Mutational analysis of a minibinder against the flagellar secretion chaperone FliS

The chemical problem posed by this site on FliS, a flagellar secretion chaperone from Zetaproteobacteria, is its mixed character. Its largely helical surface sets aliphatic and aromatic side chains among charged and polar ones, and a binder must accommodate both. All structures and binding effects described here come from computation, not from measurement.

The target sequence is: MTRYQAYQAYQGNQVEGAGPLGLVLLTYEALFKSLGRSRMAIQAGDMYAEATHTSRSVEALIELNTSLNMEAGGDIAQSLASLYMYMINRLSSGLCSSSTEHVDEVITLVQELREGWMQLSSQQKHESNQNRPQLRVATG

The starting binder, 83 residues in four helices, is: DDIKKKARKLLKKLRDFIENIIKKAYSDDPEARKEAAELKAKFEEIIANNEGAAARLLILIFDLDTDDKDPEALKEFIKKYLQ

In silico complex, binder last:
């Protein structure tokens, strides 16, 4: 099946169970794995693998940025877009530097965003499972 | 570095936005809970806003998880998340 066949399959269907937030979280998981592979490649001195996995990480960030609804989103969408662009530039500028600092920084940013999205995703489950105290809510 | 500091400020803004939604969702005030649901729906519209975005994200996820781009494997992966 080609990419256009995948688009055709989607056009007739709804995203079920995942929703937009779920799909973004899955993308973050895949991005996190790709960043980890880039990090391992740097540590192994494998410049080809480093370039491959860094490029895949950048592609994921570009797609996340492209998927934003800038018309509806205002300041939040602009903040997300700027943060994704920062990550892209950080990864690109650190490529083949023999250091993991750029990748580690982006991993940290991705993790902090993911934690926020996961809190939002689990909010309705918290109401149905009120004896789940490990969820953290910023309330007094 | 100014750019790094700006990135951290943007992250804090996004985290504060999410925390505000959660705070309202747990409020005793029904109007605050309704506002939280509306803000969550708006946020979901912002982050992946159209039918094409979902397909592109799914294809990207598949490409990141596999080096073998078997079309039937991609079709089965997409079916897992679409009807």
């Amino acid at each position: 099946m080609t990419r256009y066949q995948a688009y055709q399959a989607y056009q007739g269907n709804q995203v079920e169970g995942a929703g937009p937030l779920g799909l973004v979280l899955l993308t973050y998981e895949a991005l996190f794995k790709s960043l980890g592979r880039s990090r391992m490649a740097i540590q192994a001195g494998d410049m080809y693998a480093e370039a491959t996995h860094t490029s895949r990480s950048v592609e994921a960030l570009i797609e996340l940025n492209t998927s934003l609804n800038m018309e509806a989103g205002g300041d939040i969408a602009q903040s997300l877009a700027s943060l994704y662009m920062y990550m892209i530039n950080r990864l690109s500028s650190g490529l083949c530097s023999s250091s993991t600092e750029h990748v580690d920084e982006v991993i940290t940013l991705v993790q902090e965003l993911r934690e926020g999205w996961m809190q939002l995703s689990s909010q309705q489950k918290h109401e149905s499972n009120q004896n789940r105290p490990q969820l953290r809510v910023a309330t007094g | 570095d100014d750019i790094k500091k700006k990135a951290r400020k943007l992250l804090k803004k996004l985290r504060d936005f999410i925390e505000n939604i959660i705070k309202k969702a747990y409020s005793d005030d029904p109007e605050a809970r309704k506002e939280a649901a509306e803000l969550k729906a708006k946020f979901e519209e912002i982050i992946a806003n159209n039918e094409g975005a979902a397909a592109r994200l799914l294809i990207l996820i598949f490409d990141l998880d596999t080096d073998d781009k078997d079309p039937e494997a991609l079709k089965e992966f997409i079916k897992k998340y679409l009807q």

Each round mutates the binder and compares it with the reference, the best design so far, which is initially the starting binder.

Engineered into the reference in round 1, Ile47 to Arg and Leu60 to Tyr greatly loosen predicted binding. Ile47, in helix 2, rests on the target's Leu21 and Val24, and Leu60, in helix 3, on its Ala60 and Glu63. The variant has no reliable bound arrangement. A charge on a nonpolar patch or a ring too bulky for its space could be responsible.

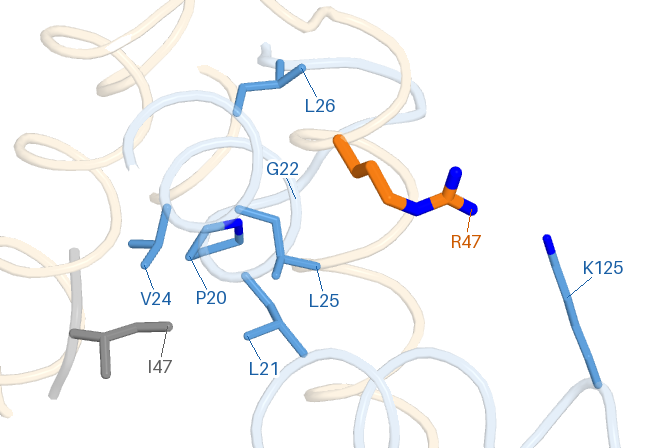
Ile47 to Arg, overlaid on the earlier pose near target Pro20, Leu21 and Val24, with the old side chain gray, the new one orange and target residues blue. In every panel, a dashed line is a polar contact in that particular model; the text counts only contacts that most of the models share.

In round 2, the verdict on Glu44 to Lys with Glu51 to Asp is reduced predicted binding. Glu44, in helix 2, lies against the target's Pro20 and Leu21, whereas Glu51 has no lasting contact. Charge reversal at 44 is thus the likelier cause, though the variant cannot be placed with confidence.

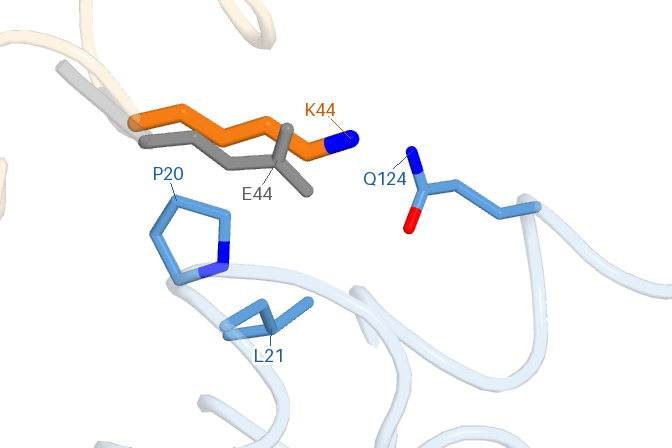
Glu44 to Lys beside target Pro20, Leu21 and Gln124.

In round 3, Leu57 to Met and Ile59 to Met leave the binder about as sticky as before in the model. Position 57 trades the target's Thr27 for its Leu23, Glu63 and Leu64, and position 59 moves from grazing its Arg3 to touching its Ala6. Flexible methionines in helix 3 apparently rearrange the packing without improving it, and the reference stays.

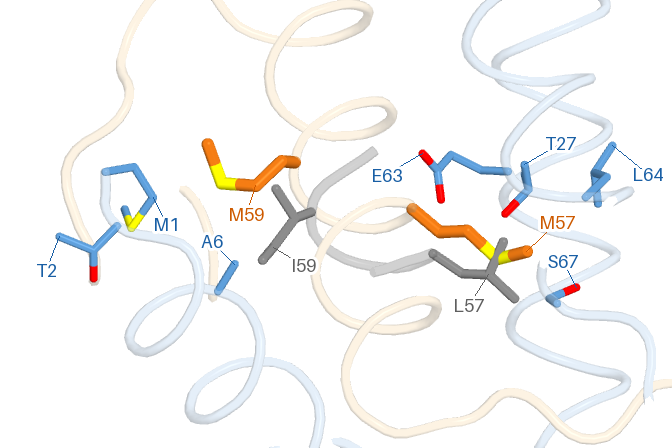
Leu57 to Met and Ile59 to Met among target Ala6, Thr27, Glu63 and Leu64.

Round 4 evaluates Leu14 to Arg, Ile46 to Val, Asn50 to Ser and Asp65 to Ser, and the result is predicted to be a much looser binder. No dependable complex emerges. Leu14, in helix 1, sits against the target's Ile76, Ser79 and Leu80, where arginine would probably be costly to bury. Shortening Ile46, which covers the target's Gly73 and Ala77, may also contribute, while the other two positions are marginal contacts.

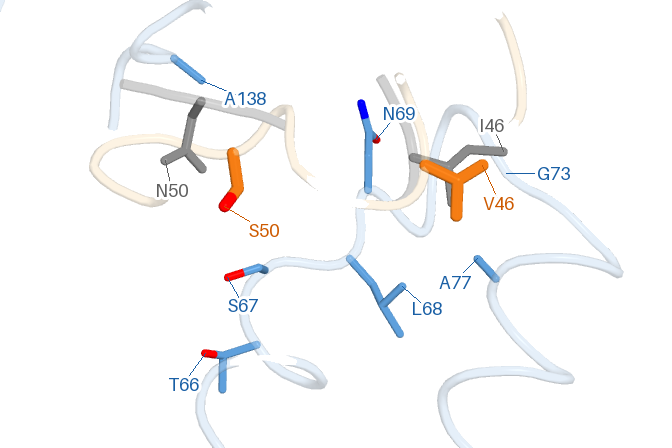
Ile46 to Val and Asn50 to Ser near target Ser67, Asn69, Gly73 and Ala77.

Modeling of round 5 suggests that, upon mutation of Ala25 to Gln and Lys80 to Ala, the binder gains affinity. Gln25 touches the target's Gln123 less than alanine did, and Ala80 only brushes its Tyr10, so direct contacts explain little. Elsewhere, the binder's Glu45 and Ile47 pick up the target's Ala72 and Pro20, respectively. This variant becomes the reference.

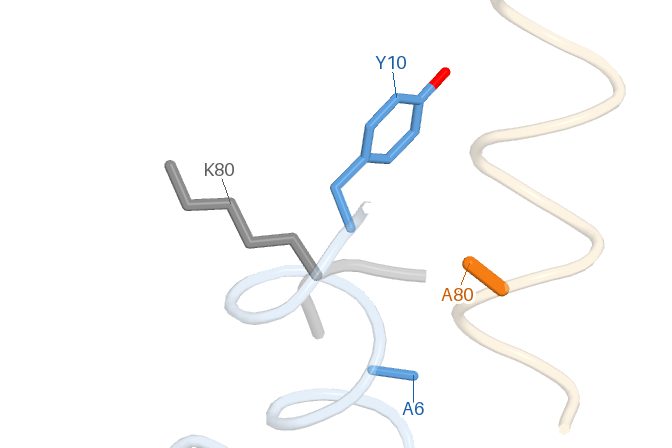
Lys80 to Ala near target Ala6 and Tyr10, with the old binder overlaid on the new pose.

Introduced in round 6, Lys13 to Tyr preserves predicted binding. A salt bridge from helix 1 to the target's Asp75 gives way to ring packing on Asp75, Ile76 and Ser79. The two interactions seem roughly equivalent, and lysine is retained.

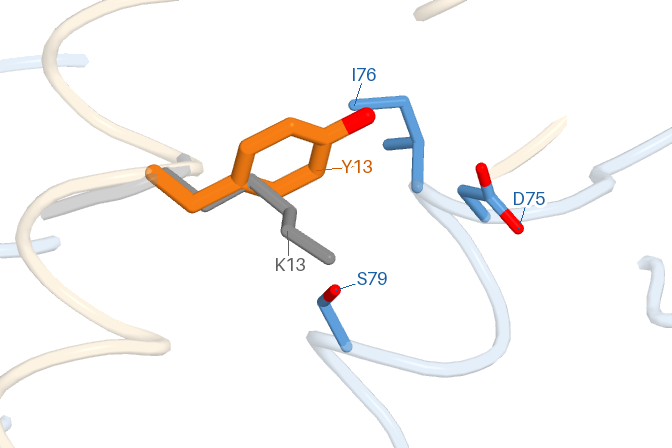
Lys13 to Tyr beside target Asp75, Ile76 and Ser79.

For Ile3 to Pro with Glu44 to Gln, round 7 returns a verdict of improved predicted binding. Proline, which helices tolerate in their first turn, keeps the contact with the target's Tyr86. Gln44 settles onto the target's Pro20 and Leu21, which Glu44 only skims in the reference. Together with round 2, this suggests that the patch prefers a neutral side chain, although neither mutation is isolated. Both are carried forward.

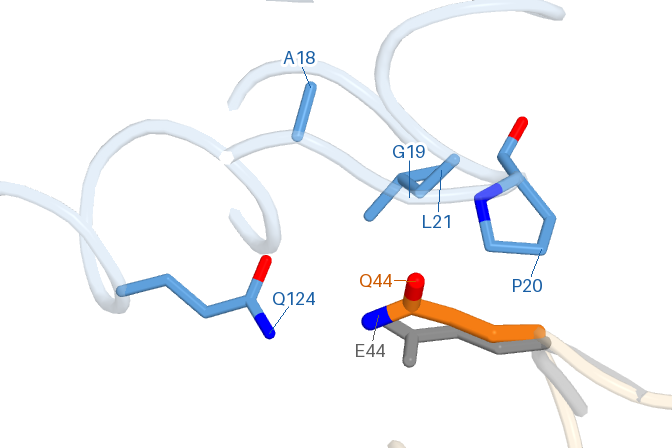
Glu44 to Gln near target Gly19, Pro20 and Leu21.

In round 8, Ile18 to Lys, Lys40 to Asn, Ile46 to Arg and Leu74 to Phe render the modelled binder far less sticky. It finds no credible pose. Ile18 had covered the target's Gly116, Trp117 and Leu120, and Ile46 its Gly73 and Ala77, so charges arrive at two nonpolar contacts. Asn40 also forfeits a salt bridge to the target's Glu127, while Leu74 had no steady partner. The blame cannot be apportioned.

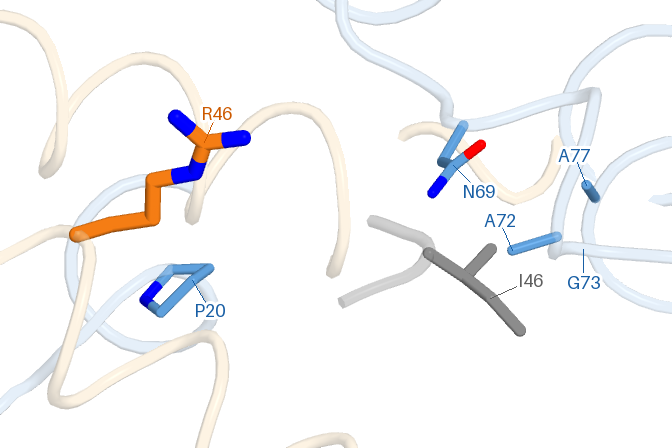
Ile46 to Arg, overlaid on the earlier pose near target Asn69, Gly73 and Ala77.

Round 9 tests Leu60 to Met and Asp68 to Asn, giving a binder computed to be as tight as the reference. Met60 keeps the target's Ala60 and Glu63 and reaches Glu59, while position 68 stays unengaged. Position 60 appears to accept either aliphatic chain, and neither mutation is kept.

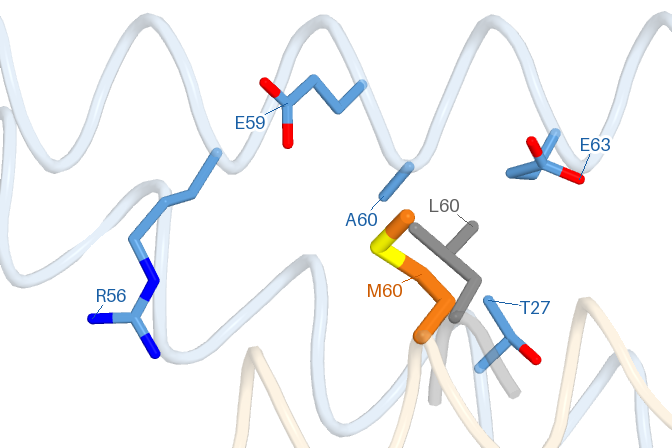
Leu60 to Met beside target Glu59, Ala60 and Glu63.

With Lys4 to Glu and Tyr26 to Glu in round 10, modeling suggests that the binder retains its affinity. Glu4 brings a like charge close to the target's Glu105, and Glu26 abandons the tyrosine's packing and hydrogen bond with its Gln123. These ends of helix 1 seem forgiving, perhaps because water screens them. The reference stands.

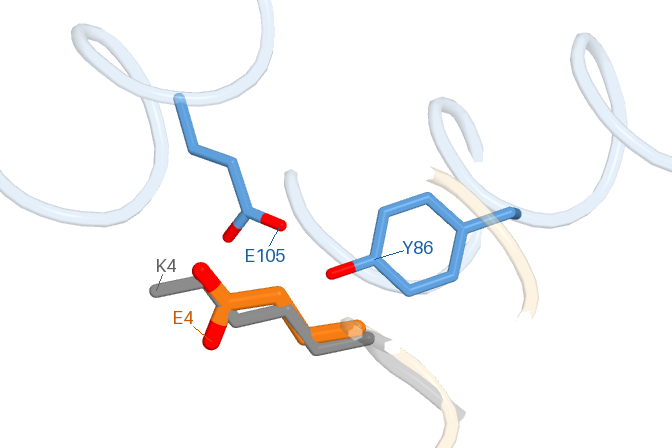
Lys4 to Glu near target Tyr86 and Glu105.

Built into the reference in round 11, Ile18 to Val tightens predicted binding. Valine, one carbon smaller, covers the same target residues, Gly116, Trp117 and Leu120. The binder's Ile47 now also reaches Trp117, and its Gln44 hydrogen-bonds to the backbone of target Leu21. The smaller side chain may let neighboring helix 2 seat more closely. This single mutation is adopted.

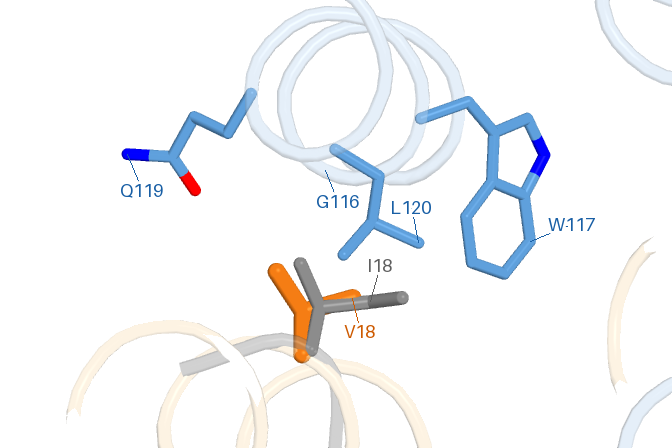
Ile18 to Val against target Gly116, Trp117 and Leu120.

The round 12 verdict on Leu11 to Lys, Lys40 to His, Ile47 to Met and Glu76 to Leu is sharply reduced predicted binding. The complex is no longer well defined. Leu11 had packed on the target's Leu83, Glu112 and Leu113, and lysine probably suits the two leucines poorly despite the nearby acid. Met47 may also disturb the fit against the target's Pro20, Leu21, Val24 and Trp117. Positions 40 and 76 had little or no contact.

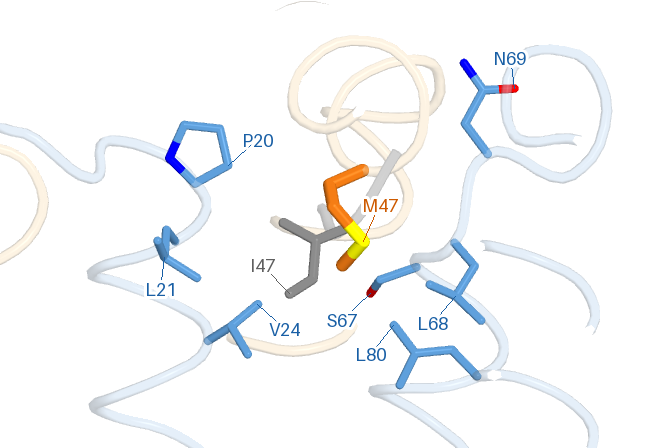
Ile47 to Met, overlaid on the earlier pose near target Pro20, Leu21 and Val24.

In round 13, Gln25 to Ala and Asp65 to Glu make the binder no more or less sticky in the prediction. Ala25 packs on the target's Gln123, and the longer Glu65 forms a salt bridge with its Lys33. Exposed ion pairs often barely repay the water they displace, which may be why the reference is not surpassed.

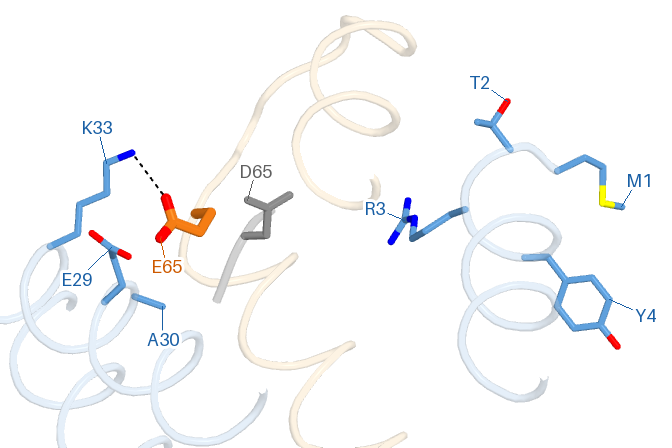
Asp65 to Glu near target Ala30 and Lys33.

Round 14 assesses Tyr26 to Asn with Asp65 to Glu, and the resulting binder is expected to be about as tight as the reference. Glu65 again pairs with the target's Lys33 and also touches its Ala30, while Asn26 largely withdraws from its Gln123. As in round 10, the tyrosine looks dispensable. Neither mutation is retained.

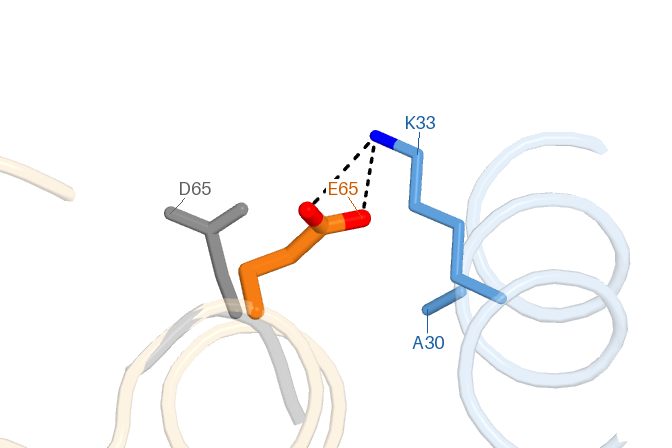
Asp65 to Glu beside target Ala30 and Lys33, with the old binder overlaid on the new pose.

Modeling indicates that, with Lys4 to Gly, Ala48 to Val, Leu64 to Met and Ala73 to Glu in round 15, the binder gains affinity. Met64, in helix 3, adds the target's Ala60 to existing contacts with its Ala30 and Arg56, and the binder's Asp63 gains a backbone hydrogen bond with Arg56. Val48 offers a larger nonpolar group to the target's Pro20, whereas Gly4 makes scant contact and Glu73 none. Better packing at 48 or 64 is a plausible but untested cause. All four enter the reference.

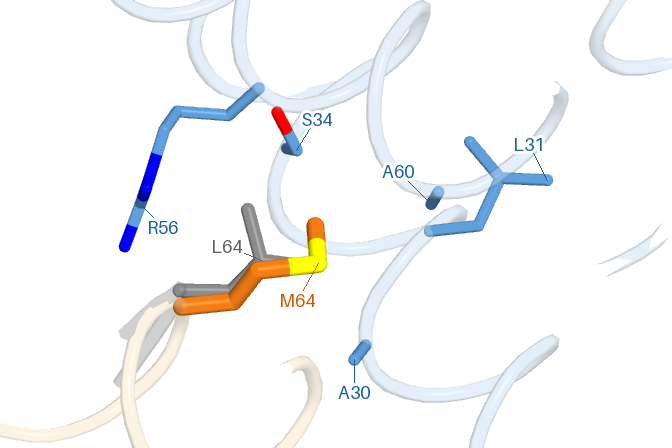
Leu64 to Met among target Ala30, Arg56 and Ala60.

Engineered into this reference in round 16, Lys40 to Met and Phe43 to Leu preserve predicted binding. Leu43 keeps the target's Trp117 but loses its Ile76 and Leu120, while Met40 closes onto Leu120, which lysine only grazed. The two helix 2 mutations may offset one another, and they are set aside.

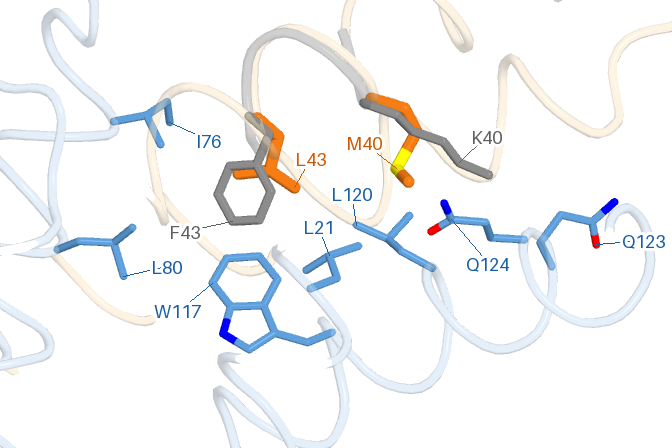
Phe43 to Leu and Lys40 to Met near target Ile76, Trp117 and Leu120.

In round 17, the verdict on Gln25 to Ala is unchanged predicted binding. Both side chains pack on the target's Gln123, and glutamine stays. This hints that the gain in round 5 owed more to Lys80 to Ala, although the background has since changed.

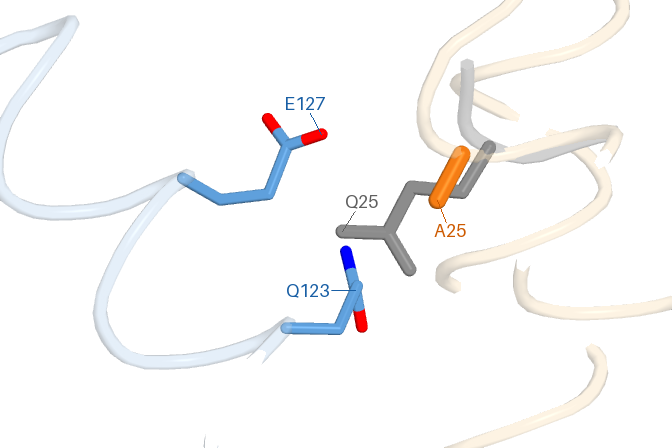
Gln25 to Ala near target Gln123 and Glu127.

The best design is the round 15 variant, which is predicted to bind far better than the starting binder. It carries Pro3, Gly4, Val18, Gln25, Gln44, Val48, Met64, Glu73 and Ala80.

Its sequence is: DDPGKKARKLLKKLRDFVENIIKKQYSDDPEARKEAAELKAKFQEIIVNNEGAAARLLILIFDMDTDDKDPEELKEFIKAYLQ

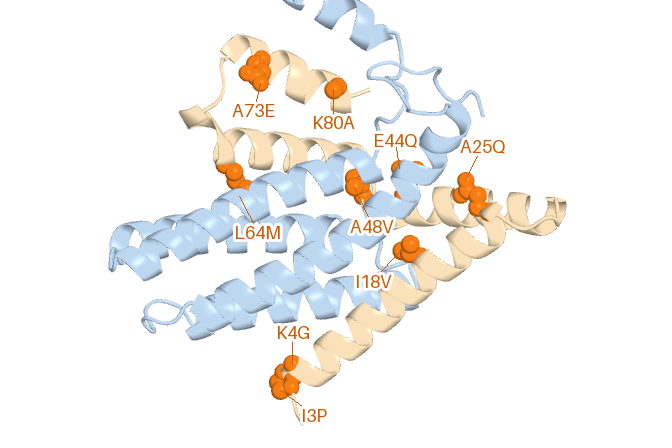
The final complex, with the target pale blue, the binder pale orange and side chains that differ from the start as orange spheres.

The predictions favor a binder that covers this target's nonpolar patches with uncharged side chains of modest size. In helix 1, Leu11 and Leu14 meet the target's Leu83, Leu113, Ile76 and Leu80, and valine is preferred to isoleucine at 18, opposite its Gly116 and Trp117. In helix 2 and the following loop, Phe43 and Ile46 supply hydrophobic contacts, while neutral Gln44, Ile47 and Val48 surround the target's Pro20. Helix 3 accepts leucine or methionine at 57 and 60 and carries methionine at 64.

Binder positions 4, 13, 25, 26 and 65 appear more permissive, and lengthening the acid at 65 to reach the target's Lys33 brings no predicted gain. What the predictions chiefly disfavor is lysine or arginine at binder positions 11, 14, 18, 46 and 47, and probably 44. Each was tried alongside other mutations, so this warning rests on a recurring pattern, but every large predicted loss includes such a charge in place of a hydrophobic contact.